# Reading substitutions at a minibinder's interface with a HEAT repeat protein

The surface this binder covers is mostly helical, with hydrophobic side chains lying beside a cluster of acidic ones. It belongs to a HEAT repeat domain-containing protein from Chromobacterium vaccinii, and the 68-residue minibinder lays two helices across it. Every structure and binding effect described here comes from computation, and none is measured in a laboratory.

Target sequence, possibly one domain of the protein: MQFLPEENYSKEEAKVISKSDDKLLICKMLTSLSNIDDFEWTQSFLLTHIGDEDLDINRCAIYGLAGVARNFGKIDKMKFQQAVLDIPAKHAEELEGVIQDALDDFAIYTQHGRLG

Starting binder: MKREEVIEFLEKARKRAIKRASWYYDLVVNNGGEFDDKELELLSFMFELFIKFFLPRSERLIKKLEEE

Folding the sequences together gives this model.
Amino acid sequence: MQFLPEENYSKEEAKVISKSDDKLLICKMLTSLSNIDDFEWTQSFLLTHIGDEDLDINRCAIYGLAGVARNFGKIDKMKFQQAVLDIPAKHAEELEGVIQDALDDFAIYTQHGRLG
Amino acid sequence: MKREEVIEFLEKARKRAIKRASWYYDLVVNNGGEFDDKELELLSFMFELFIKFFLPRSERLIKKLEEE
Repeated sequence: MQFLPEENYSKEEAKVISKSDDKLLICKMLTSLSNIDDFEWTQSFLLTHIGDEDLDINRCAIYGLAGVARNFGKIDKMKFQQAVLDIPAKHAEELEGVIQDALDDFAIYTQHGRLG
Repeated sequence: MKREEVIEFLEKARKRAIKRASWYYDLVVNNGGEFDDKELELLSFMFELFIKFFLPRSERLIKKLEEE
């Protein structure tokens, strides 16, 4: 599987981009962040964006965490579910599907009962 | 997780991904004239993300399981 065009963002670049007004760039950064070889930092950074005021940023942070599960083979599901509670109530219904898609990725890519 | 549970899980994920991609396609195609260029670029990015990230993953995993 080919993830969207991969960008190499450093931790410092991610912090700067996250504060910008460029929503598309923020979303591209969040969804590619799992390329940083630091599980704890990357997971923590993405978790802080799940509760953003912006629906698109919520969505992209959740996608980024699915990428963490894929790339690292692990994820803190409890922290994910706790962070989901911070999602603005007005976004909750629209994000239900993408949240479930991420949970499915967590089950598939981090389970010890892998087939094969 | 048992094999049958994994298969069911993957099938549900695949169906949701296809439904979401169809929804996104309908939004862009039917409402493209109502979005400015930046909004279209963002929607196109979200469409590509869904198509490239979730759909092929589910299909590949299901095919691998079926080969056993």

At the start, the binder's first helix rests Phe9 on the target's Asp104 and Ala107, while its Arg16 forms salt bridges with the target's Asp101 and Asp104. The second helix presents a largely hydrophobic face to the target's Leu24, Cys27, Thr31 and Tyr63, and its Arg57 pairs with the target's Asp105.

Substitutions are always in the binder. Each design is built on, and compared with, the best one so far, called the parent.

## 1. Binder positions 9, 45 and 53

The combination p.Phe9His, p.Phe45Leu and p.Phe53Asp is disfavored by the calculation. In the parent, Phe45 covers the target's Leu24, Cys27 and Lys28, and Phe53 lies against the target's Tyr63, Ala66, Gly67 and Arg70. The variant cannot be placed reliably, so its contacts are unknown. Giving up aromatic surface and putting a charge into a packing position are plausible costs.

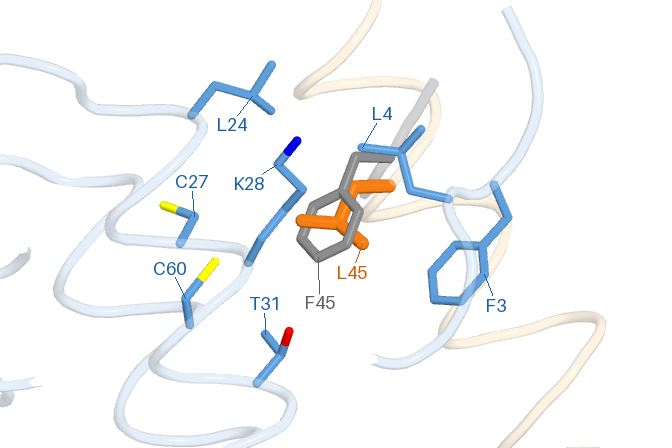
The binder's p.Phe45Leu appears near the target's Leu24, Cys27, Lys28 and Thr31, with the old side chain gray, the new one orange and target residues blue. Each close-up shows one of several predicted models, with close polar atoms joined by dashes; the text follows the consensus of the predictions, so the two can differ.

## 2. Binder positions 10 and 20

With p.Leu10Arg and p.Arg20Trp, the modelled interaction is about unchanged. The binder's Leu10 has no consistent partner, and its Arg20 sits near the target's Arg59, a like charge. Tryptophan should remove that repulsion, but no gain appears, and the placement is too uncertain to say why. The parent stays.

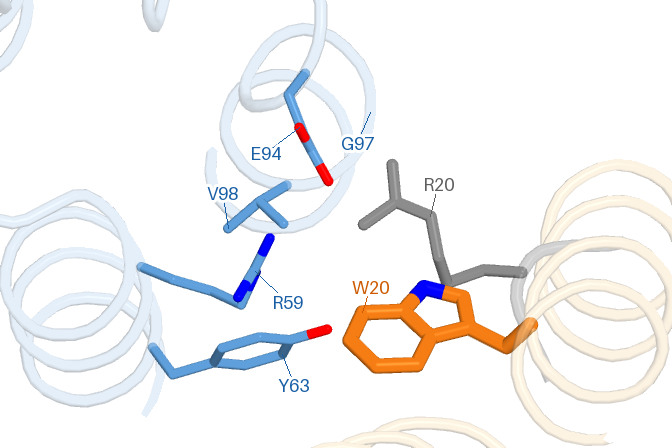
Binder substitution p.Arg20Trp is drawn with the target's Arg59, Tyr63 and Gly97.

## 3. Binder positions 9 and 49

Together, p.Phe9Tyr and p.Leu49Gln are predicted to be harmless, though no improvement. Tyr9 still rests on the target's Asp104, adds a hydrogen bond to its backbone, and trades the target's Ala107 for Ile108 and Leu115. Gln49 keeps the leucine's contacts with the target's Thr31 and Tyr63 but loses Leu4. Either both sites tolerate some polarity or the effects cancel.

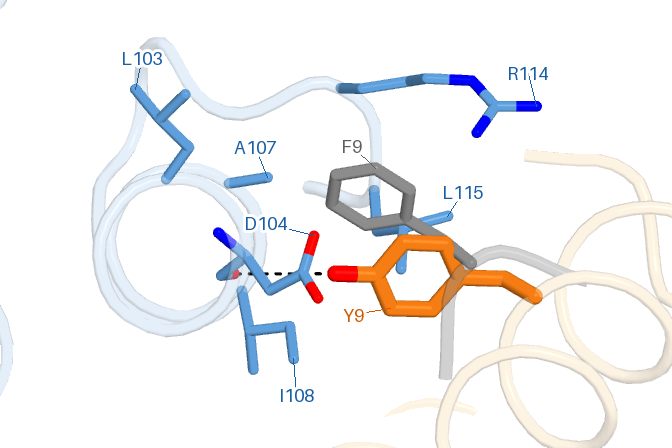
This view shows p.Phe9Tyr among the target's Asp104, Ala107, Ile108 and Leu115.

## 4. Binder positions 52 and 61

The calculation is indifferent to p.Lys52Asn with p.Leu61Val. The shorter Asn52 gives up lysine's contact with the target's Leu4, while Val61 reaches the target's Ile108 as leucine does. The contact with Leu4 therefore seems dispensable here, and the starting design remains the parent.

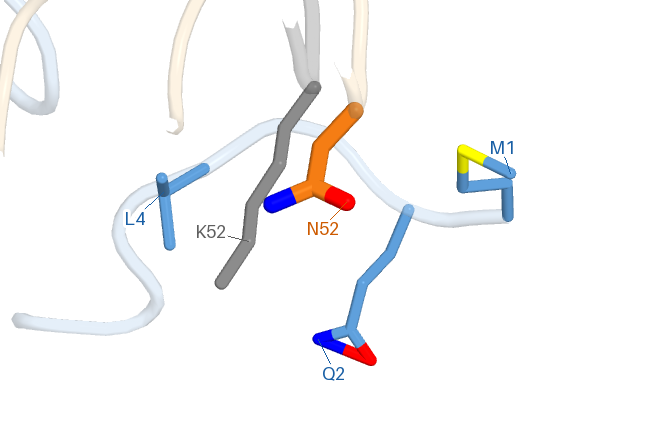
The target's Met1, Gln2 and Leu4 are shown beside p.Lys52Asn.

## 5. Binder positions 20, 42 and 48

Combining p.Arg20Ile, p.Leu42Tyr and p.Glu48Met gives a poorer predicted binder. The parent's Leu42 fits against the target's Lys23, Leu24 and Asp56, whereas its Glu48 has no regular partner. A rigid tyrosine ring may suit that site less than leucine does, but without a dependable model of the complex, any of the three could be responsible.

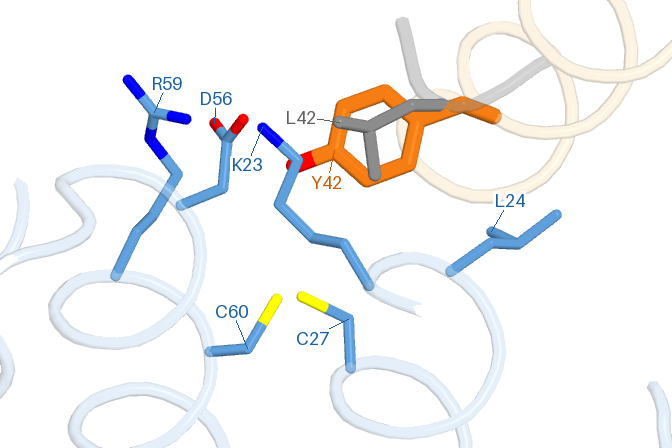
Here p.Leu42Tyr is seen with the target's Lys23, Leu24, Cys27 and Asp56.

## 6. Binder positions 9 and 10

The pair p.Phe9His and p.Leu10Ile leaves the prediction roughly where it is. The variant's position on the target is unresolved, so whether histidine keeps the contacts with the target's Asp104 and Ala107 is unknown. Since design 1 also carries His9, its loss more likely arises at binder position 45 or 53.

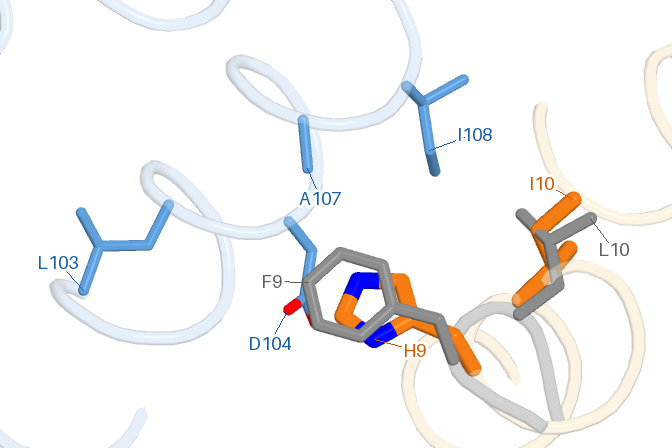
Substitutions p.Phe9His and p.Leu10Ile are drawn near the target's Asp104, Ala107 and Ile108.

## 7. Binder positions 40, 46 and 53

The set p.Leu40Lys, p.Met46Leu and p.Phe53Leu is predicted to stabilize the complex. Binder position 40 makes no lasting contact before or after. Leu46 leaves methionine's partners, the target's Cys27, Asp56 and Cys60, for Arg59 and Tyr63. Leu53 turns to the target's Leu4 and Pro5 while preserving the backbone hydrogen bond to Arg70.

Elsewhere, the binder's Arg20 gains a hydrogen bond to the backbone of the target's Gly97, and its Arg16 loses the salt bridge to Asp101. The leucines may seat the helix better, although no substitution is tested alone. All three are carried forward in the new parent.

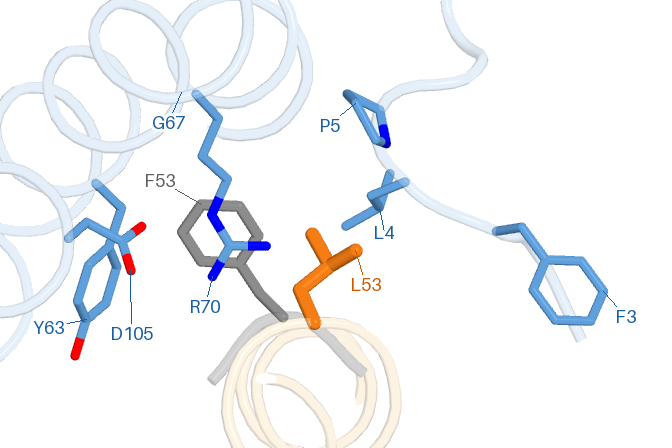
The close-up places p.Phe53Leu among the target's Leu4, Pro5, Tyr63 and Arg70.

## 8. Binder positions 23 and 61

Introducing p.Trp23Asp and p.Leu61Trp is predicted to be harmful. The parent's Trp23 leans on the target's Glu94, and its Leu61 only grazes the target's Ile108. Aspartate would bring a negative charge toward Glu94, and tryptophan may be too bulky near Ile108. Both ideas are tentative because no trustworthy arrangement emerges.

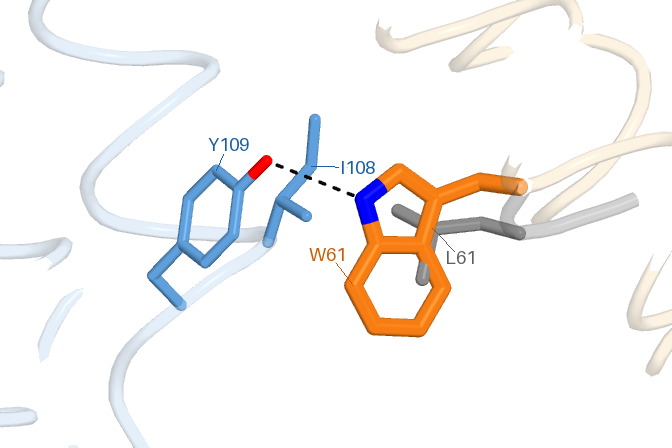
The target's Ile108 and Tyr109 accompany p.Leu61Trp in this view.

## 9. Binder positions 9 and 16

With p.Phe9Met and p.Arg16Ile, the modelled interaction gets much weaker. In the parent, Phe9 covers the target's Asp104, Ala107 and Ile108, and Arg16 lies along the target's Gln100 while pairing with Asp104. The variant has no reliable placement, but isoleucine cannot form that salt bridge, which makes the lost charge a reasonable suspect.

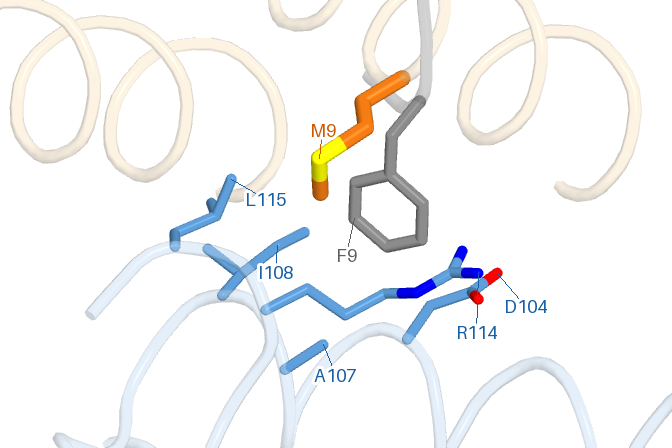
With the variant laid onto the parent's pose, p.Phe9Met is shown near the target's Asp104, Ala107 and Ile108.

## 10. Binder positions 16 and 48

The calculation strongly disfavors p.Arg16Asn with p.Glu48Phe. The binder's Glu48 has no steady contact to lose, while asparagine lacks the reach and charge that Arg16 offers the target's Asp104. The new contacts are again uncertain. A second large loss with a different companion substitution strengthens the case for Arg16.

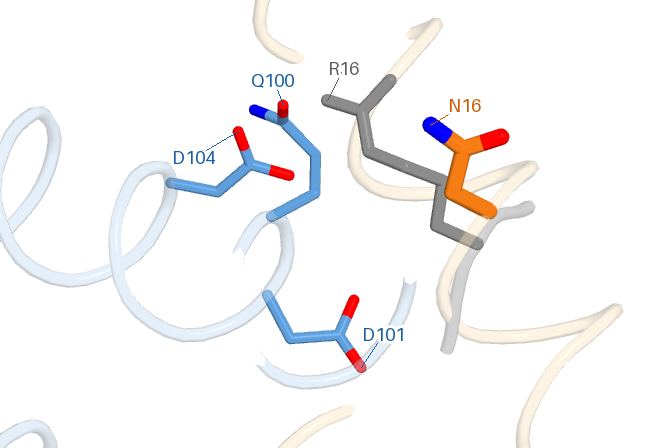
Substitution p.Arg16Asn is pictured with the target's Gln100, Asp101 and Asp104.

## 11. Binder positions 20, 24 and 50

A design carrying p.Arg20Tyr, p.Tyr24His and p.Phe50Tyr is a poorer predicted binder. Tyr50 keeps its packing on the target's Tyr63 and Asp101 and adds a hydrogen bond to Asp101. However, Tyr20 merely brushes the target's Arg59, giving up arginine's bonds to Gly97 and Asp101. His24 loses tyrosine's packing on the target's Arg59 and hydrogen bond to Tyr63. The new bond apparently cannot repay these losses, and design 7 remains the parent.

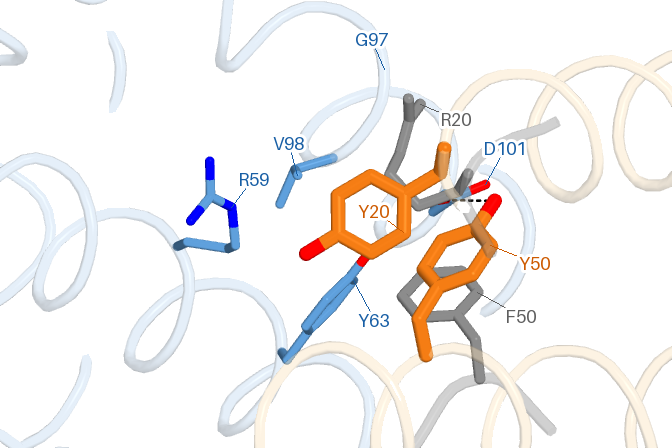
Both p.Phe50Tyr and p.Arg20Tyr are drawn with the target's Arg59, Tyr63, Gly97 and Asp101.

## 12. Binder positions 42 and 56

The pair p.Leu42Met and p.Pro56Gly is strongly favored by the calculation. Met42 keeps the target's Leu24 and Asp56 and exchanges Cys27 for Lys23. Where proline has no stable contact, Gly56 makes a backbone hydrogen bond to the target's Tyr109. The whole binder shifts, and its Lys12 and Arg16 gain salt bridges to the target's Asp104 and Asp101, respectively, as some first-helix packing is lost.

Proline constrains a helix and has no backbone NH, so replacing it may let the binder settle differently. Flexible methionine could help too, and the two effects are not separated. This design becomes the parent.

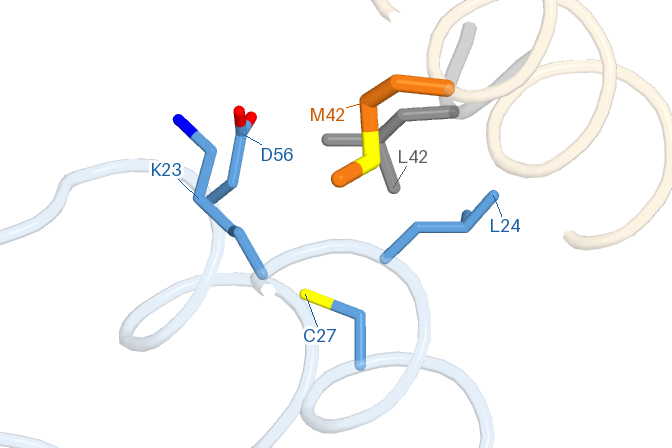
The view centers on p.Leu42Met and the target's Lys23, Leu24, Cys27 and Asp56.

## 13. Binder positions 45, 56 and 57

Together, p.Phe45Asn, p.Gly56Ile and p.Arg57Gln are predicted to destabilize the complex greatly. The parent's Phe45 spans the target's Leu24, Cys27, Lys28 and Thr31, its Gly56 bonds to Tyr109, and its Arg57 pairs with Asp101 and Asp105. The variant's placement is uncertain. It removes a hydrophobic ring, adds bulk at a close backbone approach and neutralizes a charge, and any of these could be costly.

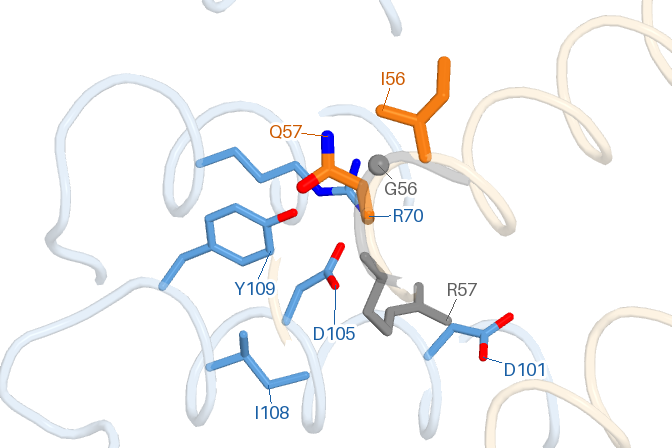
Overlaid on the parent's pose, p.Arg57Gln and p.Gly56Ile appear with the target's Asp101, Asp105, Ile108 and Tyr109.

## 14. Binder positions 5 and 16

The design with p.Glu5Asp and p.Arg16Gln is a far poorer predicted binder. Position 5 changes little, going from no contact to a faint one with the target's Leu115. Gln16 retains none of arginine's contacts with the target's Gln100, Asp101 and Asp104, and the binder's Lys12 also loses its salt bridge. Polarity alone seems insufficient opposite these aspartates.

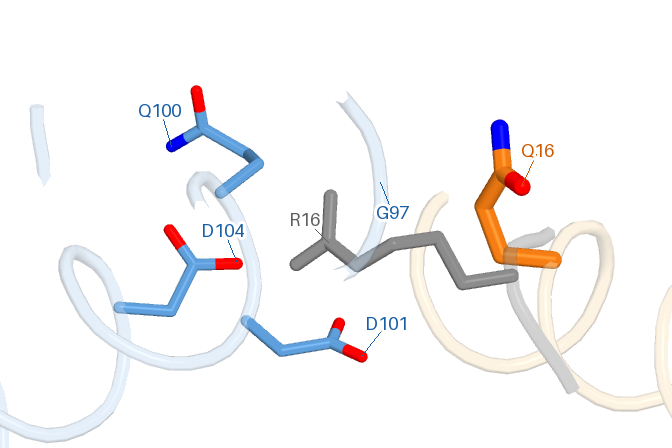
The target's Gln100, Asp101 and Asp104 are drawn around p.Arg16Gln.

## 15. Binder positions 5, 16 and 42

The modelled interaction weakens sharply with p.Glu5Asn, p.Arg16Lys and p.Met42Phe. Asn5 hardly reaches the target's Leu115. Lys16 keeps the salt bridge to the target's Asp101 but loses the one to Asp104, along with arginine's packing. Phe42 swaps the target's Lys23 for Cys27. Arginine's broad guanidinium group may matter beyond its charge, though the new ring at position 42 could share the blame.

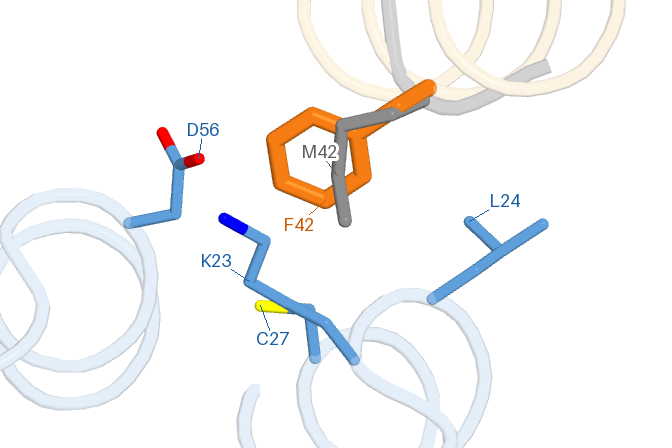
Here p.Met42Phe is shown against the target's Lys23, Leu24, Cys27 and Asp56.

## 16. Binder positions 9, 12 and 57

Applying p.Phe9Lys, p.Lys12Glu and p.Arg57Met is predicted to be very harmful. Lys9 gains a salt bridge to the target's Asp104, but Glu12 loses the one lysine makes there. Met57 still touches the target's Ile108 and forfeits the bridges to Asp101 and Asp105. Less positive charge facing this acidic patch is a likely cause, even though methionine removes a like-charge pairing with the target's Arg70.

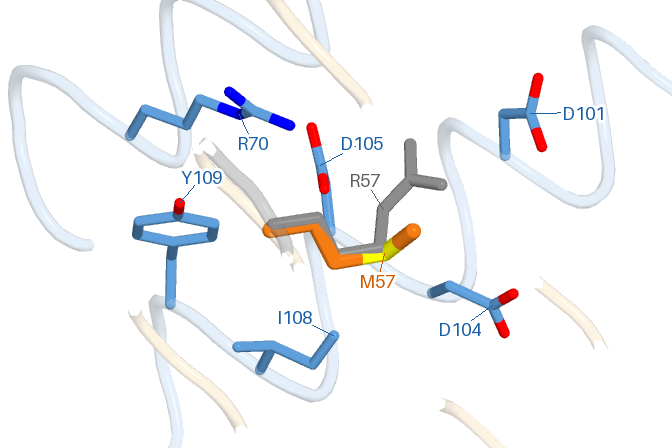
Substitution p.Arg57Met is displayed with the target's Arg70, Asp101, Asp105 and Ile108.

## 17. Binder positions 9 and 49

The calculation rates p.Phe9Ile with p.Leu49Val about level with the parent. Ile9 holds on to the target's Asp104 but no longer reaches Ala107 or Ile108. Val49 meets the target's Thr31 and Tyr63 just as leucine does. The binder's Arg16 loses its bridge to Asp104 and its Arg57 the one to Asp101, suggesting that not every salt bridge is essential. Neither substitution is kept from this design.

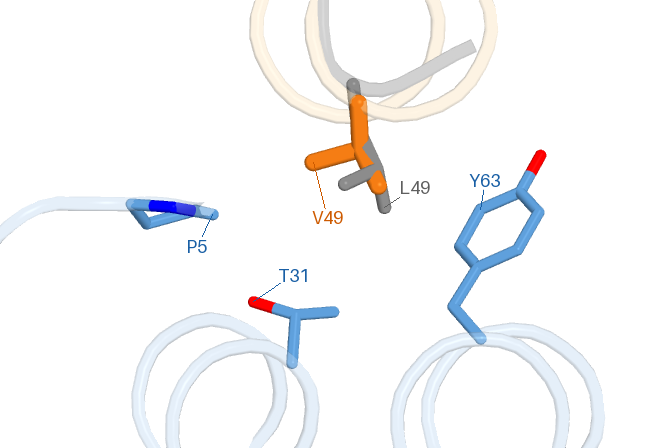
This close-up shows p.Leu49Val near the target's Pro5, Thr31 and Tyr63.

## 18. Binder positions 53 and 61

With p.Leu53Ser and p.Leu61Ile, predicted binding becomes much poorer. Ser53 still touches the target's Tyr63 but loses both the packing and the backbone hydrogen bond with Arg70. Ile61 falls away from the target's Ile108, and the binder's Lys12 separates from Asp104. Since valine is tolerated at position 61 in design 4, on an earlier parent, the small, polar serine is the likelier cause.

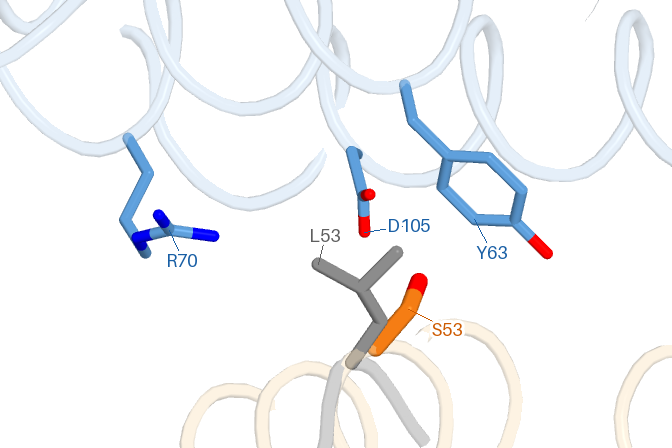
The target's Tyr63, Arg70 and Asp105 are shown with p.Leu53Ser.

## 19. Binder positions 49 and 60

The combination p.Leu49Val and p.Arg60Lys is predicted to be helpful. Val49 keeps the target's Thr31 and Tyr63, and Lys60 lies on the target's Ile108 and Tyr109 as arginine does. The binder's Arg16 gains contact with Gly97 and loses its bridge to Asp104. These contacts do not explain the gain. Design 17 also has Val49, so the difference may come from Lys60 or from retaining Phe9. Both substitutions are kept.

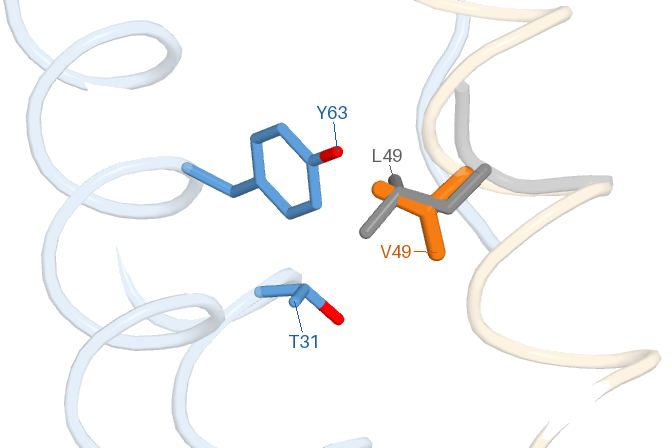
Binder substitution p.Leu49Val is drawn beside the target's Thr31 and Tyr63.

## The resulting binder and what the target asks of it

Design 19 is the best overall, a far better predicted binder than the start, with a confidently modelled interface. It carries p.Leu40Lys, p.Leu42Met, p.Met46Leu, p.Leu49Val, p.Phe53Leu, p.Pro56Gly and p.Arg60Lys.

Its sequence is: MKREEVIEFLEKARKRAIKRASWYYDLVVNNGGEFDDKEKEMLSFLFEVFIKLFLGRSEKLIKKLEEE

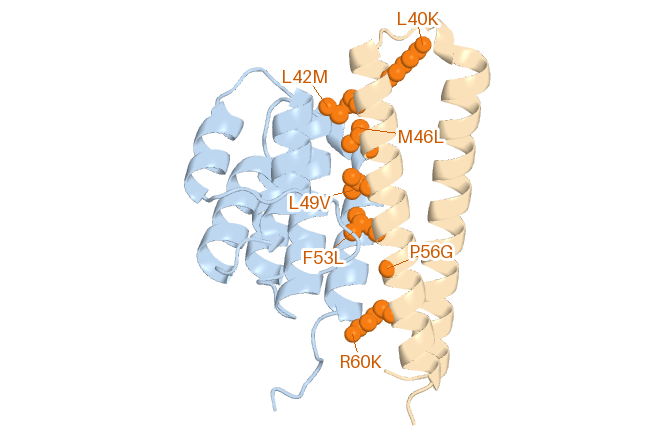
The whole complex is shown with the target pale blue, the binder pale orange and the side chains that differ from the start as orange spheres.

The predictions favor positive side chains facing the target's acidic patch: the binder's Lys12 at Asp104, Arg16 at Asp101, and Arg57 at Asp101 and Asp105. Every design that replaces Arg16, even with lysine, fares far worse in the calculation, as do both that replace Arg57.

They also favor a hydrophobic face on the second helix, with Met42 and Phe45 over the target's Leu24 and Cys27, Val49 on Thr31 and Tyr63, and Leu53 against Leu4, Tyr63 and Arg70. Glycine at binder position 56 accompanies a backbone hydrogen bond to the target's Tyr109. The binder's Phe9, Lys60 and Leu61 gather around the target's Ile108, although position 9 tolerates several alternatives.

The calculations argue against removing those positive charges, placing small polar residues at binder positions 45 or 53, or putting an aromatic ring at 42. Because substitutions always arrive in groups, each preference is an inference, best supported where it recurs across designs.